Designing a minibinder for a bacterial YhcG N-terminal domain

The site on this bacterial YhcG N-terminal domain-containing protein poses a problem of mixed chemistry. Its helices and loops present aromatic and aliphatic side chains alongside amides, basic residues and backbone groups. A binder has to cover greasy surface without stranding polar atoms away from water.

Target sequence: MDNEALLLPTDYGQWLADIKGRVLAARQKAALAANTELIALYWHIGRDILERQAVQGWGSKVIDRLGRDLREAFPEMKGFSRANLLYMRAFAEAWSDFEIVQQLVGQLPWGHNVLLFTRVKD

Starting binder, 72 residues: MSKILKQLVKFAERHHDNMTPEQYKTFKEMVDELEKLPKSPESDKLLLIAMIFRLQFNAENEDLILDEEDLQ

In silico complex, binder last:
């Protein structure tokens, strides 16, 4: 009988902890990538609002209508309040080049992302 | 950029009680550092983080945001 196949190696516990750590890191990286797409969406919404108000004379009530229409179309999503749409506009105004935003997001320190964006139950 | 920083300071104080202690400490230190730093790649990263955090905080806490009173 091969008892070595039935016994865990003495380093099995450390190996398992290392594998679990790699799994958690991969899950967190995937969550960050999904968050990056939401950030891109916010920027593009803000950019569109900024340009249409400047060029096409969109009034402030269009922002209210946009918020209502987005919440109706995507009732499971949050973040489309009038206030947040205006913050998306300010975001795009502060960052006029999306490629710079993408580069900076990829360089964000892991510690800040964990502390700011990972919430333990409110 | 001074307007954006003032808005971020007001945001932090308005919602202090709805942040974890670690969130508030980290955010407040970032904004305080932003007020001291000249424009640079480092300050750009901090500003970006702060603005993204506000957007996501507002999205996750919409029941704490009064529509017309919080807007400008």
């Amino acid at each position: 009988m091969d008892n070595e196949a039935l016994l865990l190696p003495t380093d099995y516990g450390q190996w398992l902890a290392d594998i679990k750590g790699r799994v958690l890191a991969a899950r967190q990286k995937a969550a960050l990538a999904a968050n990056t797409e939401l950030i891109a969406l916010y920027w593009h919404i803000g950019r569109d609002i900024l340009e249409r108000q400047a060029v096409q004379g969109w009034g402030s009530k269009v922002i209210d209508r946009l918020g209502r229409d987005l919440r109706e179309a995507f009732p499971e999503m949050k973040g489309f309040s009038r206030a947040n749409l205006l913050y998306m506009r300010a975001f795009a105004e502060a960052w006029s080049d999306f490629e710079i935003v993408q580069q900076l997001v990829g360089q964000l320190p892991w510690g800040h992302n964990v502390l700011l964006f990972t919430r333990v139950k409110d | 950029m001074s307007k954006i920083l003032k808005q971020l300071v007001k945001f932090a104080e308005r919602h202090h009680d709805n942040m974890t202690p670690e969130q508030y400490k980290t955010f407040k230190e970032m904004v305080d550092e932003l007020e001291k730093l000249p424009k640079s790649p480092e300050s750009d990263k901090l500003l970006l983080i702060a603005m993204i955090f506000r957007l996501q905080f507002n999205a996750e806490n919409e029941d704490l945001i009064l529509d017309e009173e919080d807007l400008q």

All structures and changes in binding described here are predictions, with nothing measured. Each round applies swaps to the incumbent, the best design so far, and is judged against it. Swaps always refer to the binder, whose third helix makes most of the starting contacts and leads into a tail loop.

1. K45→A/E68→D is predicted to be beneficial and becomes the incumbent. In helix 3, K45 lies against target L104 and hydrogen-bonds to Q107, whereas alanine only grazes L104 and L108. Tail position 68 has no lasting contact either way. The hydrogen bond is evidently dispensable, and removing a charge beside leucines may help.

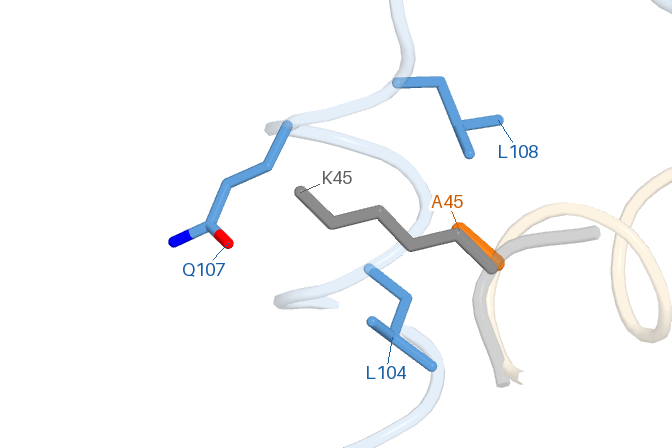
K45→A near target L104, Q107 and L108, with the old side chain gray, the new one orange and target residues blue. In every panel, a dashed line is a polar contact in that particular model; the description keeps to bonds found in a majority of the models.

2. L47→K/Q72→M comes out far behind in the prediction. L47, in helix 3, rests on target W95, which lysine hardly reaches. At the tail's end, methionine loses a faint contact with target L86, and the binder settles differently. Giving up nonpolar cover for the tryptophan is a plausible cost.

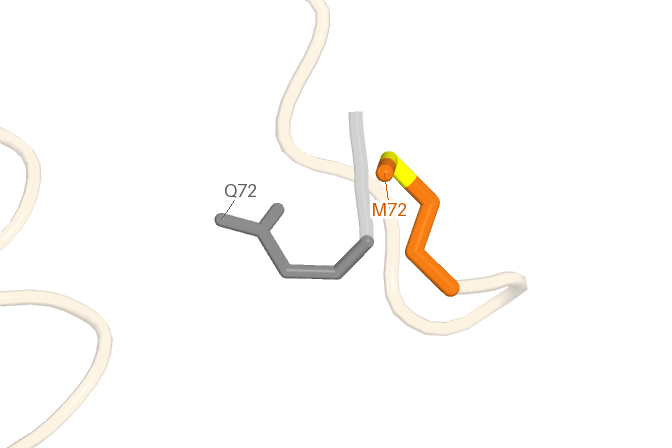
Q72→M, with the old binder laid onto the new pose and no target residue close enough to draw.

3. L48→S/E60→Y/E62→L is predicted to be strongly deleterious. No reliable binding arrangement emerges, so only the old contacts can guide us. In helix 3, L48 sits among target F91, W95, V101 and L104, and E60 touches V120. In the tail, E62 hydrogen-bonds to the backbone of target G79 and S81. A small polar serine in that greasy pocket is the likeliest suspect.

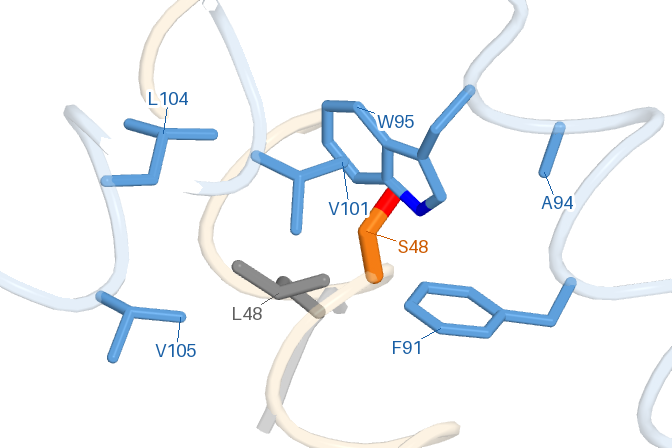
L48→S laid onto the earlier design's pose, among target F91, W95, V101 and L104.

4. L8→E/L48→F/L71→F comes out ahead in the prediction and is carried forward. F48 keeps leucine's partners and extends to target V105 and L108, suggesting that the pocket has room for a ring. In helix 1, E8 hydrogen-bonds to target Y87, where leucine had no stable partner. In the tail, F71 leaves target A83 for L86, Y87 and A90, and its backbone bonds to R89. All three add contacts, so credit cannot be divided.

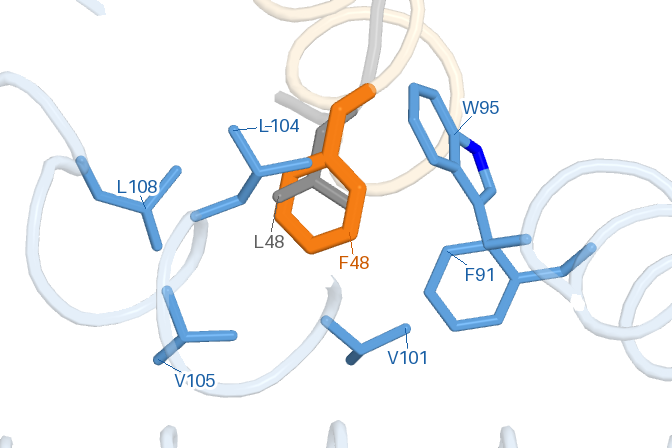
L48→F with target F91, W95, V101, L104, V105 and L108.

5. Q56→F/Q72→E falls far behind in the prediction. Q56, in helix 3, touches target L115 and L116 and hydrogen-bonds to the latter's backbone, while F56 only brushes F117. E72 loses the tail's backbone bond to target R89. The binder also moves, drawing E8 off target Y87, so the damage may reflect the overall placement more than either side chain.

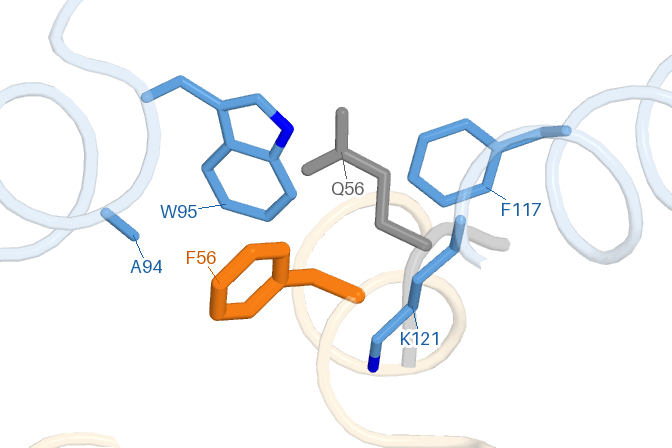
Q56→F, with the old binder laid onto the new pose, and target A94, W95, F117 and K121.

6. M51→I/R54→Y/N58→S is predicted to be severely deleterious. The model cannot place this variant with confidence. In the incumbent, these helix 3 residues form a strip: M51 meets target Y87, A90, F91 and W95, R54 lies along Y87, and N58 hydrogen-bonds to N84. Branched isoleucine, bulky tyrosine and short serine could each disturb that fit.

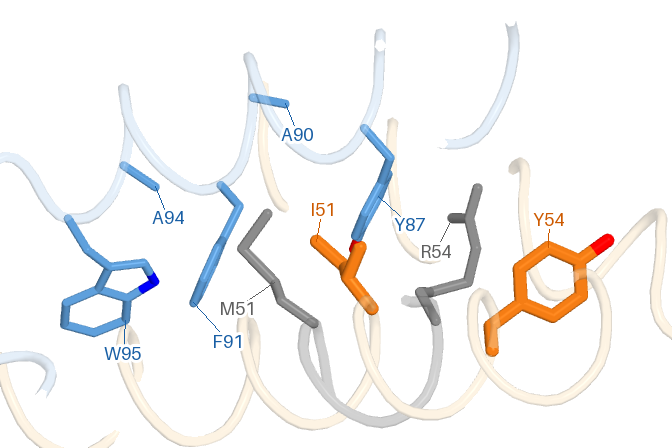
M51→I and R54→Y laid onto the earlier design's pose, with target Y87, A90, F91 and W95.

7. I49→Q/I52→V/I65→V is predicted to be beneficial, giving a new incumbent. In helix 3, Q49 keeps the contacts with target L108 and P109, while V52 retains I39 and F91 and adds L108. Tail position 65 still skims target A83. In helix 2, Q23 and T26 now reach target L116, with Q23 bonding to its backbone. The smaller valine may let the helix seat more comfortably.

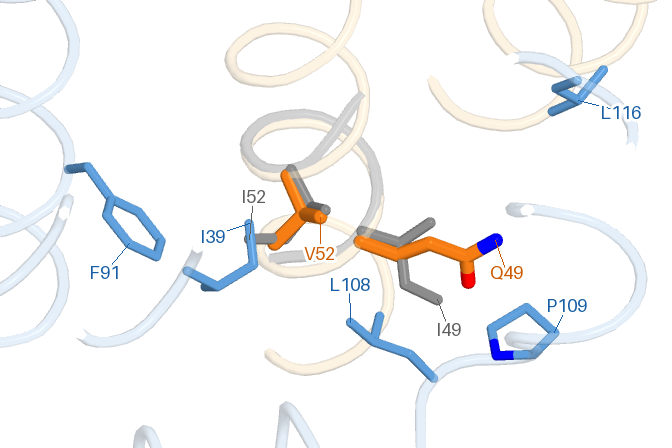
I52→V and I49→Q with target I39, F91, L108, P109 and L116.

8. E22→R/Q23→L/D44→L comes out well behind in the prediction. In helix 2, R22 loses a marginal touch on target L116, and L23 has no side-chain group to keep glutamine's hydrogen bond. In helix 3, L44 meets target W95 just as aspartate does. Farther away, E62 loosens its hold on target K78 and F80. The added hydrophobicity appears to buy no new packing.

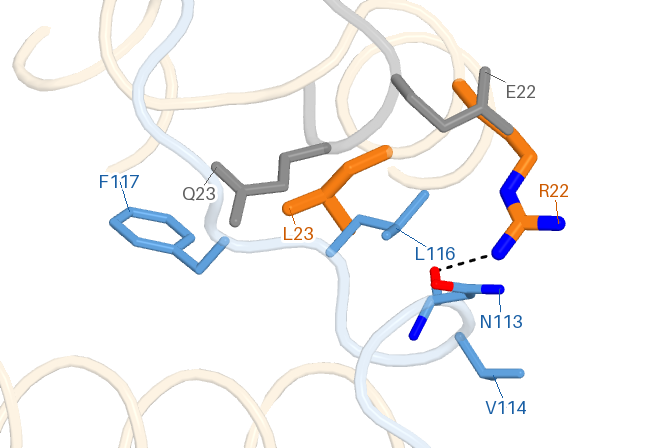
E22→R and Q23→L, with the old binder laid onto the new pose, near target V114, L116 and F117.

9. L47→I/Q49→W/V52→A is predicted to be strongly deleterious. Along helix 3, I47 still meets target W95 and W49 adds Q107, but A52 keeps only I39, losing F91 and L108. The binder repositions, and helix 2 lets go of target L116. Alanine may underfill the site, or tryptophan may push the helix aside.

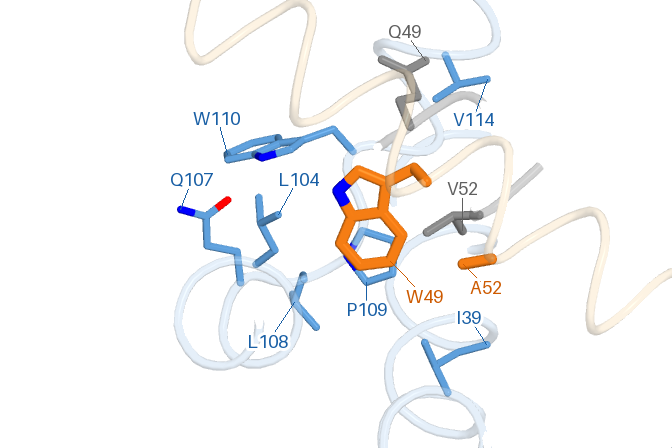
Q49→W and V52→A with target I39, Q107, L108 and P109.

10. I4→L/Q56→K is predicted to be neutral, so the incumbent stays. In helix 1, L4 weakens a contact with target A94. Q56, which in this incumbent bonds to target N113 and touches F117, gives way to a lysine that bonds to N35 and leans on W110. Other binder residues gain F117 as Q23 and F53 lose L116, apparently an even trade.

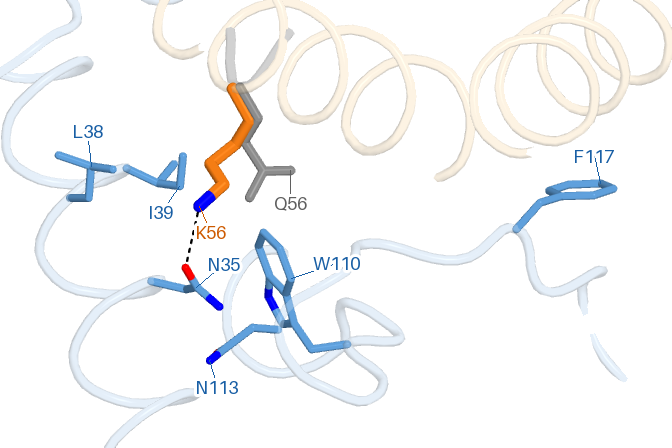
Q56→K with target N35, W110, N113 and F117.

11. Q23→S/R54→M ends far behind in the prediction. S23 still bonds to the backbone of target L116 and adds L115, while M54 still lies against Y87. These contacts do not explain the loss, although removing arginine's charge could matter.

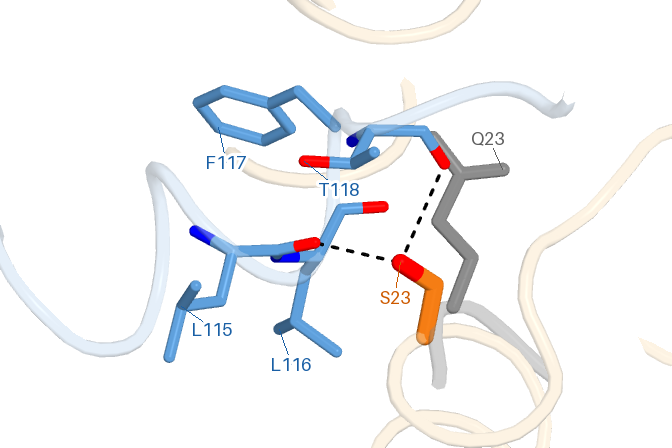
Q23→S with target L115, L116 and F117.

12. E62→F/V65→L is predicted to be heavily deleterious. In the tail, E62 touches target K78 and S81 and bonds to the backbone of G79 and F80, whereas phenylalanine merely grazes S81. L65 loses its faint contact with target A83, and Q23 and F53 release L116. The bulky ring may suit this polar loop poorly, with nothing gained to offset the losses.

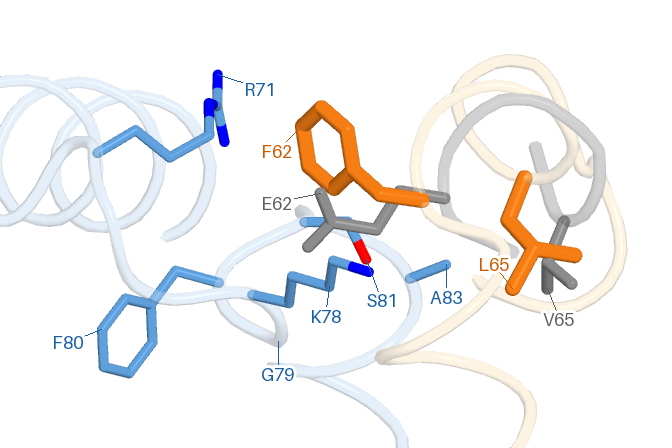
E62→F and V65→L with target K78, G79, F80, S81 and A83.

13. Q56→F/E62→P/Q72→E comes out level in the prediction and is not kept. Unlike in round 5, F56 nestles against target N35, L38, I39, Y42 and F117. P62 gives up the bonds to the target loop, Q23 leaves target L116, and E72 turns a hydrogen bond with target R82 into a salt bridge. New packing may offset the lost polar contacts. The same swap can sit very differently in another background.

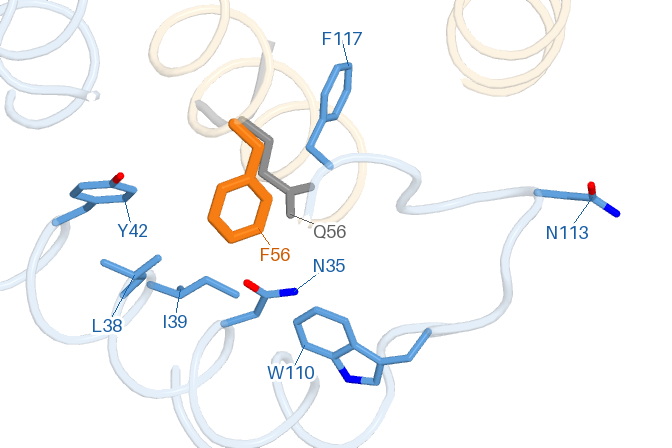
Q56→F with target N35, L38, I39, Y42 and F117.

14. A59→W/Q72→W comes out far behind in the prediction. W59, in helix 3, keeps target K78 and adds F117, but W72 loses the bond to R82 and hardly touches R89 and A90. Binder D68 picks up a salt bridge with target R82, while helix 2 leaves L116. The large rings seem to redistribute contacts without improving the fit.

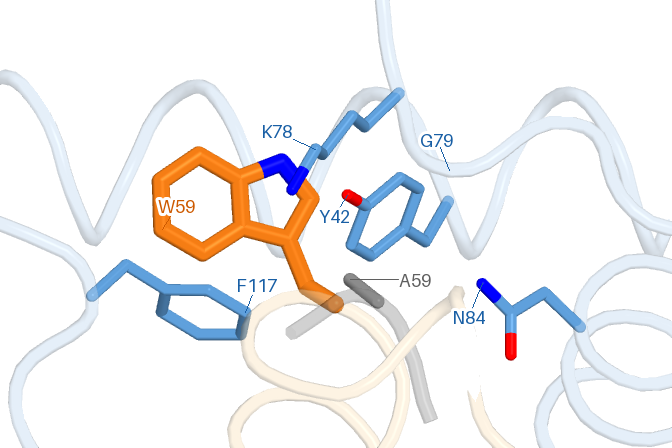
A59→W with target Y42, K78, N84 and F117.

15. R54→W/Q56→N/N58→Q is predicted to be strongly deleterious. W54 stays on target Y87, but the shorter N56 loses N113 and F117, and the longer Q58 touches N84 without hydrogen-bonding to it. The binder shifts and helix 2 again releases target L116. Amides one methylene apart need not be interchangeable, since hydrogen bonds depend on reach and angle.

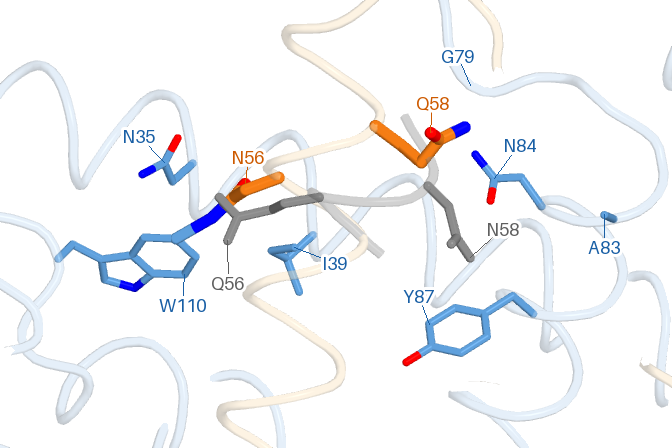
Q56→N and N58→Q with target N35, I39, N84 and Y87.

16. A45→G/F53→L/F57→W trails by a wide margin in the prediction. In helix 3, F53 meets target L116 and F117, and F57 meets F117, but neither replacement holds a contact and the binder moves. G45 still skims target L104, though glycine tends to destabilize helices. Losing both aromatic contacts together, or loosening the helix, could be responsible.

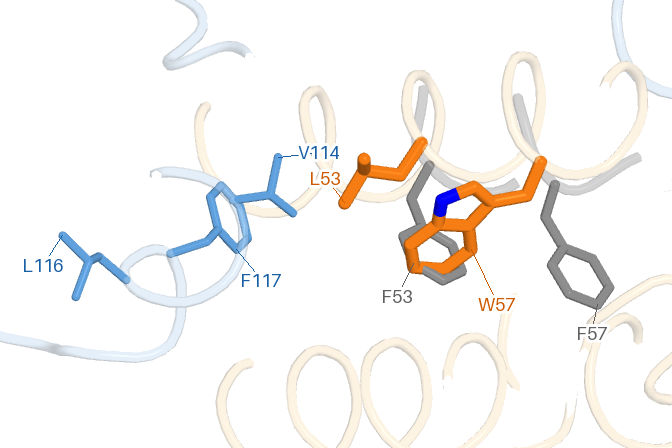
F53→L and F57→W with target V114, L116 and F117.

17. Q56→F/F57→W/E62→P is predicted to be beneficial and takes over as incumbent. F56 lies against target N35, L38, I39, Y42 and L115. W57 has no persistent contact and P62 only brushes target K78 and S81, while M51 gains A90 and V65 firms up on A83. Burying the F56 ring is an attractive explanation, but round 13 has similar packing without a gain, so keeping Q72 or adding W57 may also matter. The hydrogen bonds of E62 are evidently not essential.

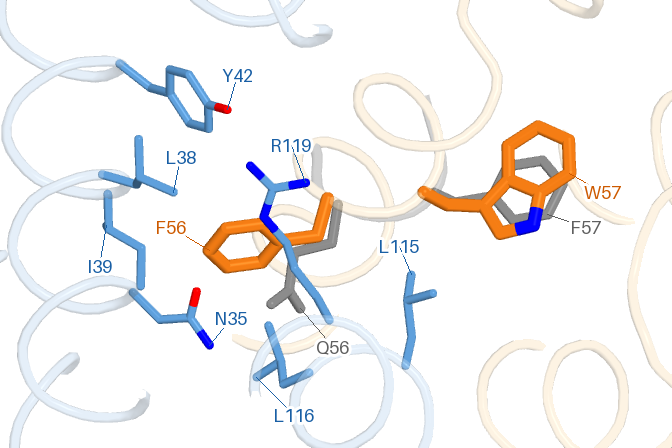
Q56→F and F57→W with target N35, L38, I39, Y42 and L115.

18. E22→W/Q49→I/M51→K is predicted to be severely deleterious. The model finds no dependable placement. In the incumbent, E22 grazes target V114, Q49 meets L108 and P109, and M51 lies among Y87, A90 and F91. Since earlier incumbents carry isoleucine at 49, a charge forced among the aromatic rings at 51 is a likelier culprit.

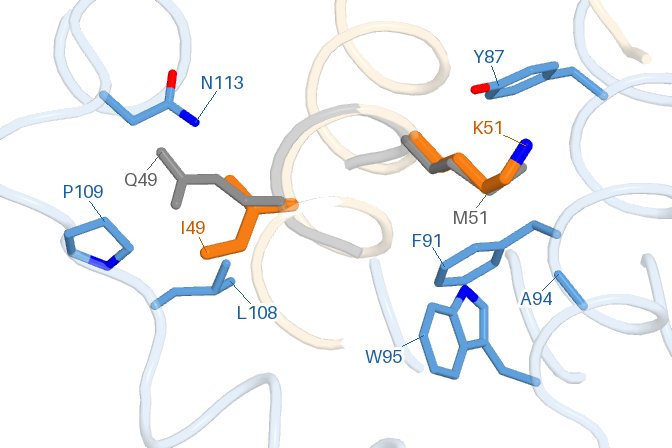
Q49→I and M51→K laid onto the earlier design's pose, with target Y87, F91, L108 and P109.

The best design is that of round 17, which also carries the swaps of rounds 1, 4 and 7. It comes out far ahead of the start in the prediction, with a confidently modelled interface.

Final binder: MSKILKQEVKFAERHHDNMTPEQYKTFKEMVDELEKLPKSPESDALLFQAMVFRLFWNAENPDLVLDDEDFQ

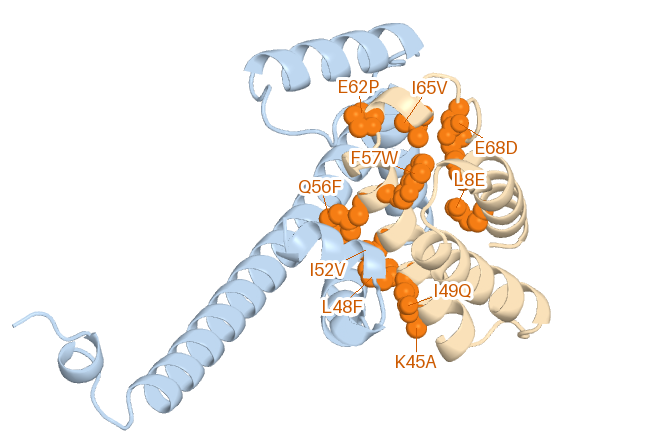
The final complex, with the target pale blue, the binder pale orange and side chains that differ from the start shown as orange spheres.

What does this target want? The predictions favor a continuous nonpolar face on helix 3, though every round combines swaps and individual preferences remain inferences. Binder F48 fills the pocket around target F91, W95 and L104, with L47 covering W95. Flexible M51 and L55 meet target Y87 and F91, and compact V52 fits between I39, F91 and L108. F53 touches target L115, while F56, in a suitable background, lies against L38, I39 and Y42.

Around that core, the predictions favor well-placed polar groups: binder E8 and R54 at target Y87, N58 at N84, E60 at K78 and Q72 at R82. F71 holds the tail against target Y87 and A90. They disfavor designs with lysine at 47 or 51, serine at 48, alanine at 52, or replacements for R54 and N58. Extra bulk at the edges is a poor bet as well, since the predictions tend to favor large rings where the target offers a nonpolar surface to bury them against.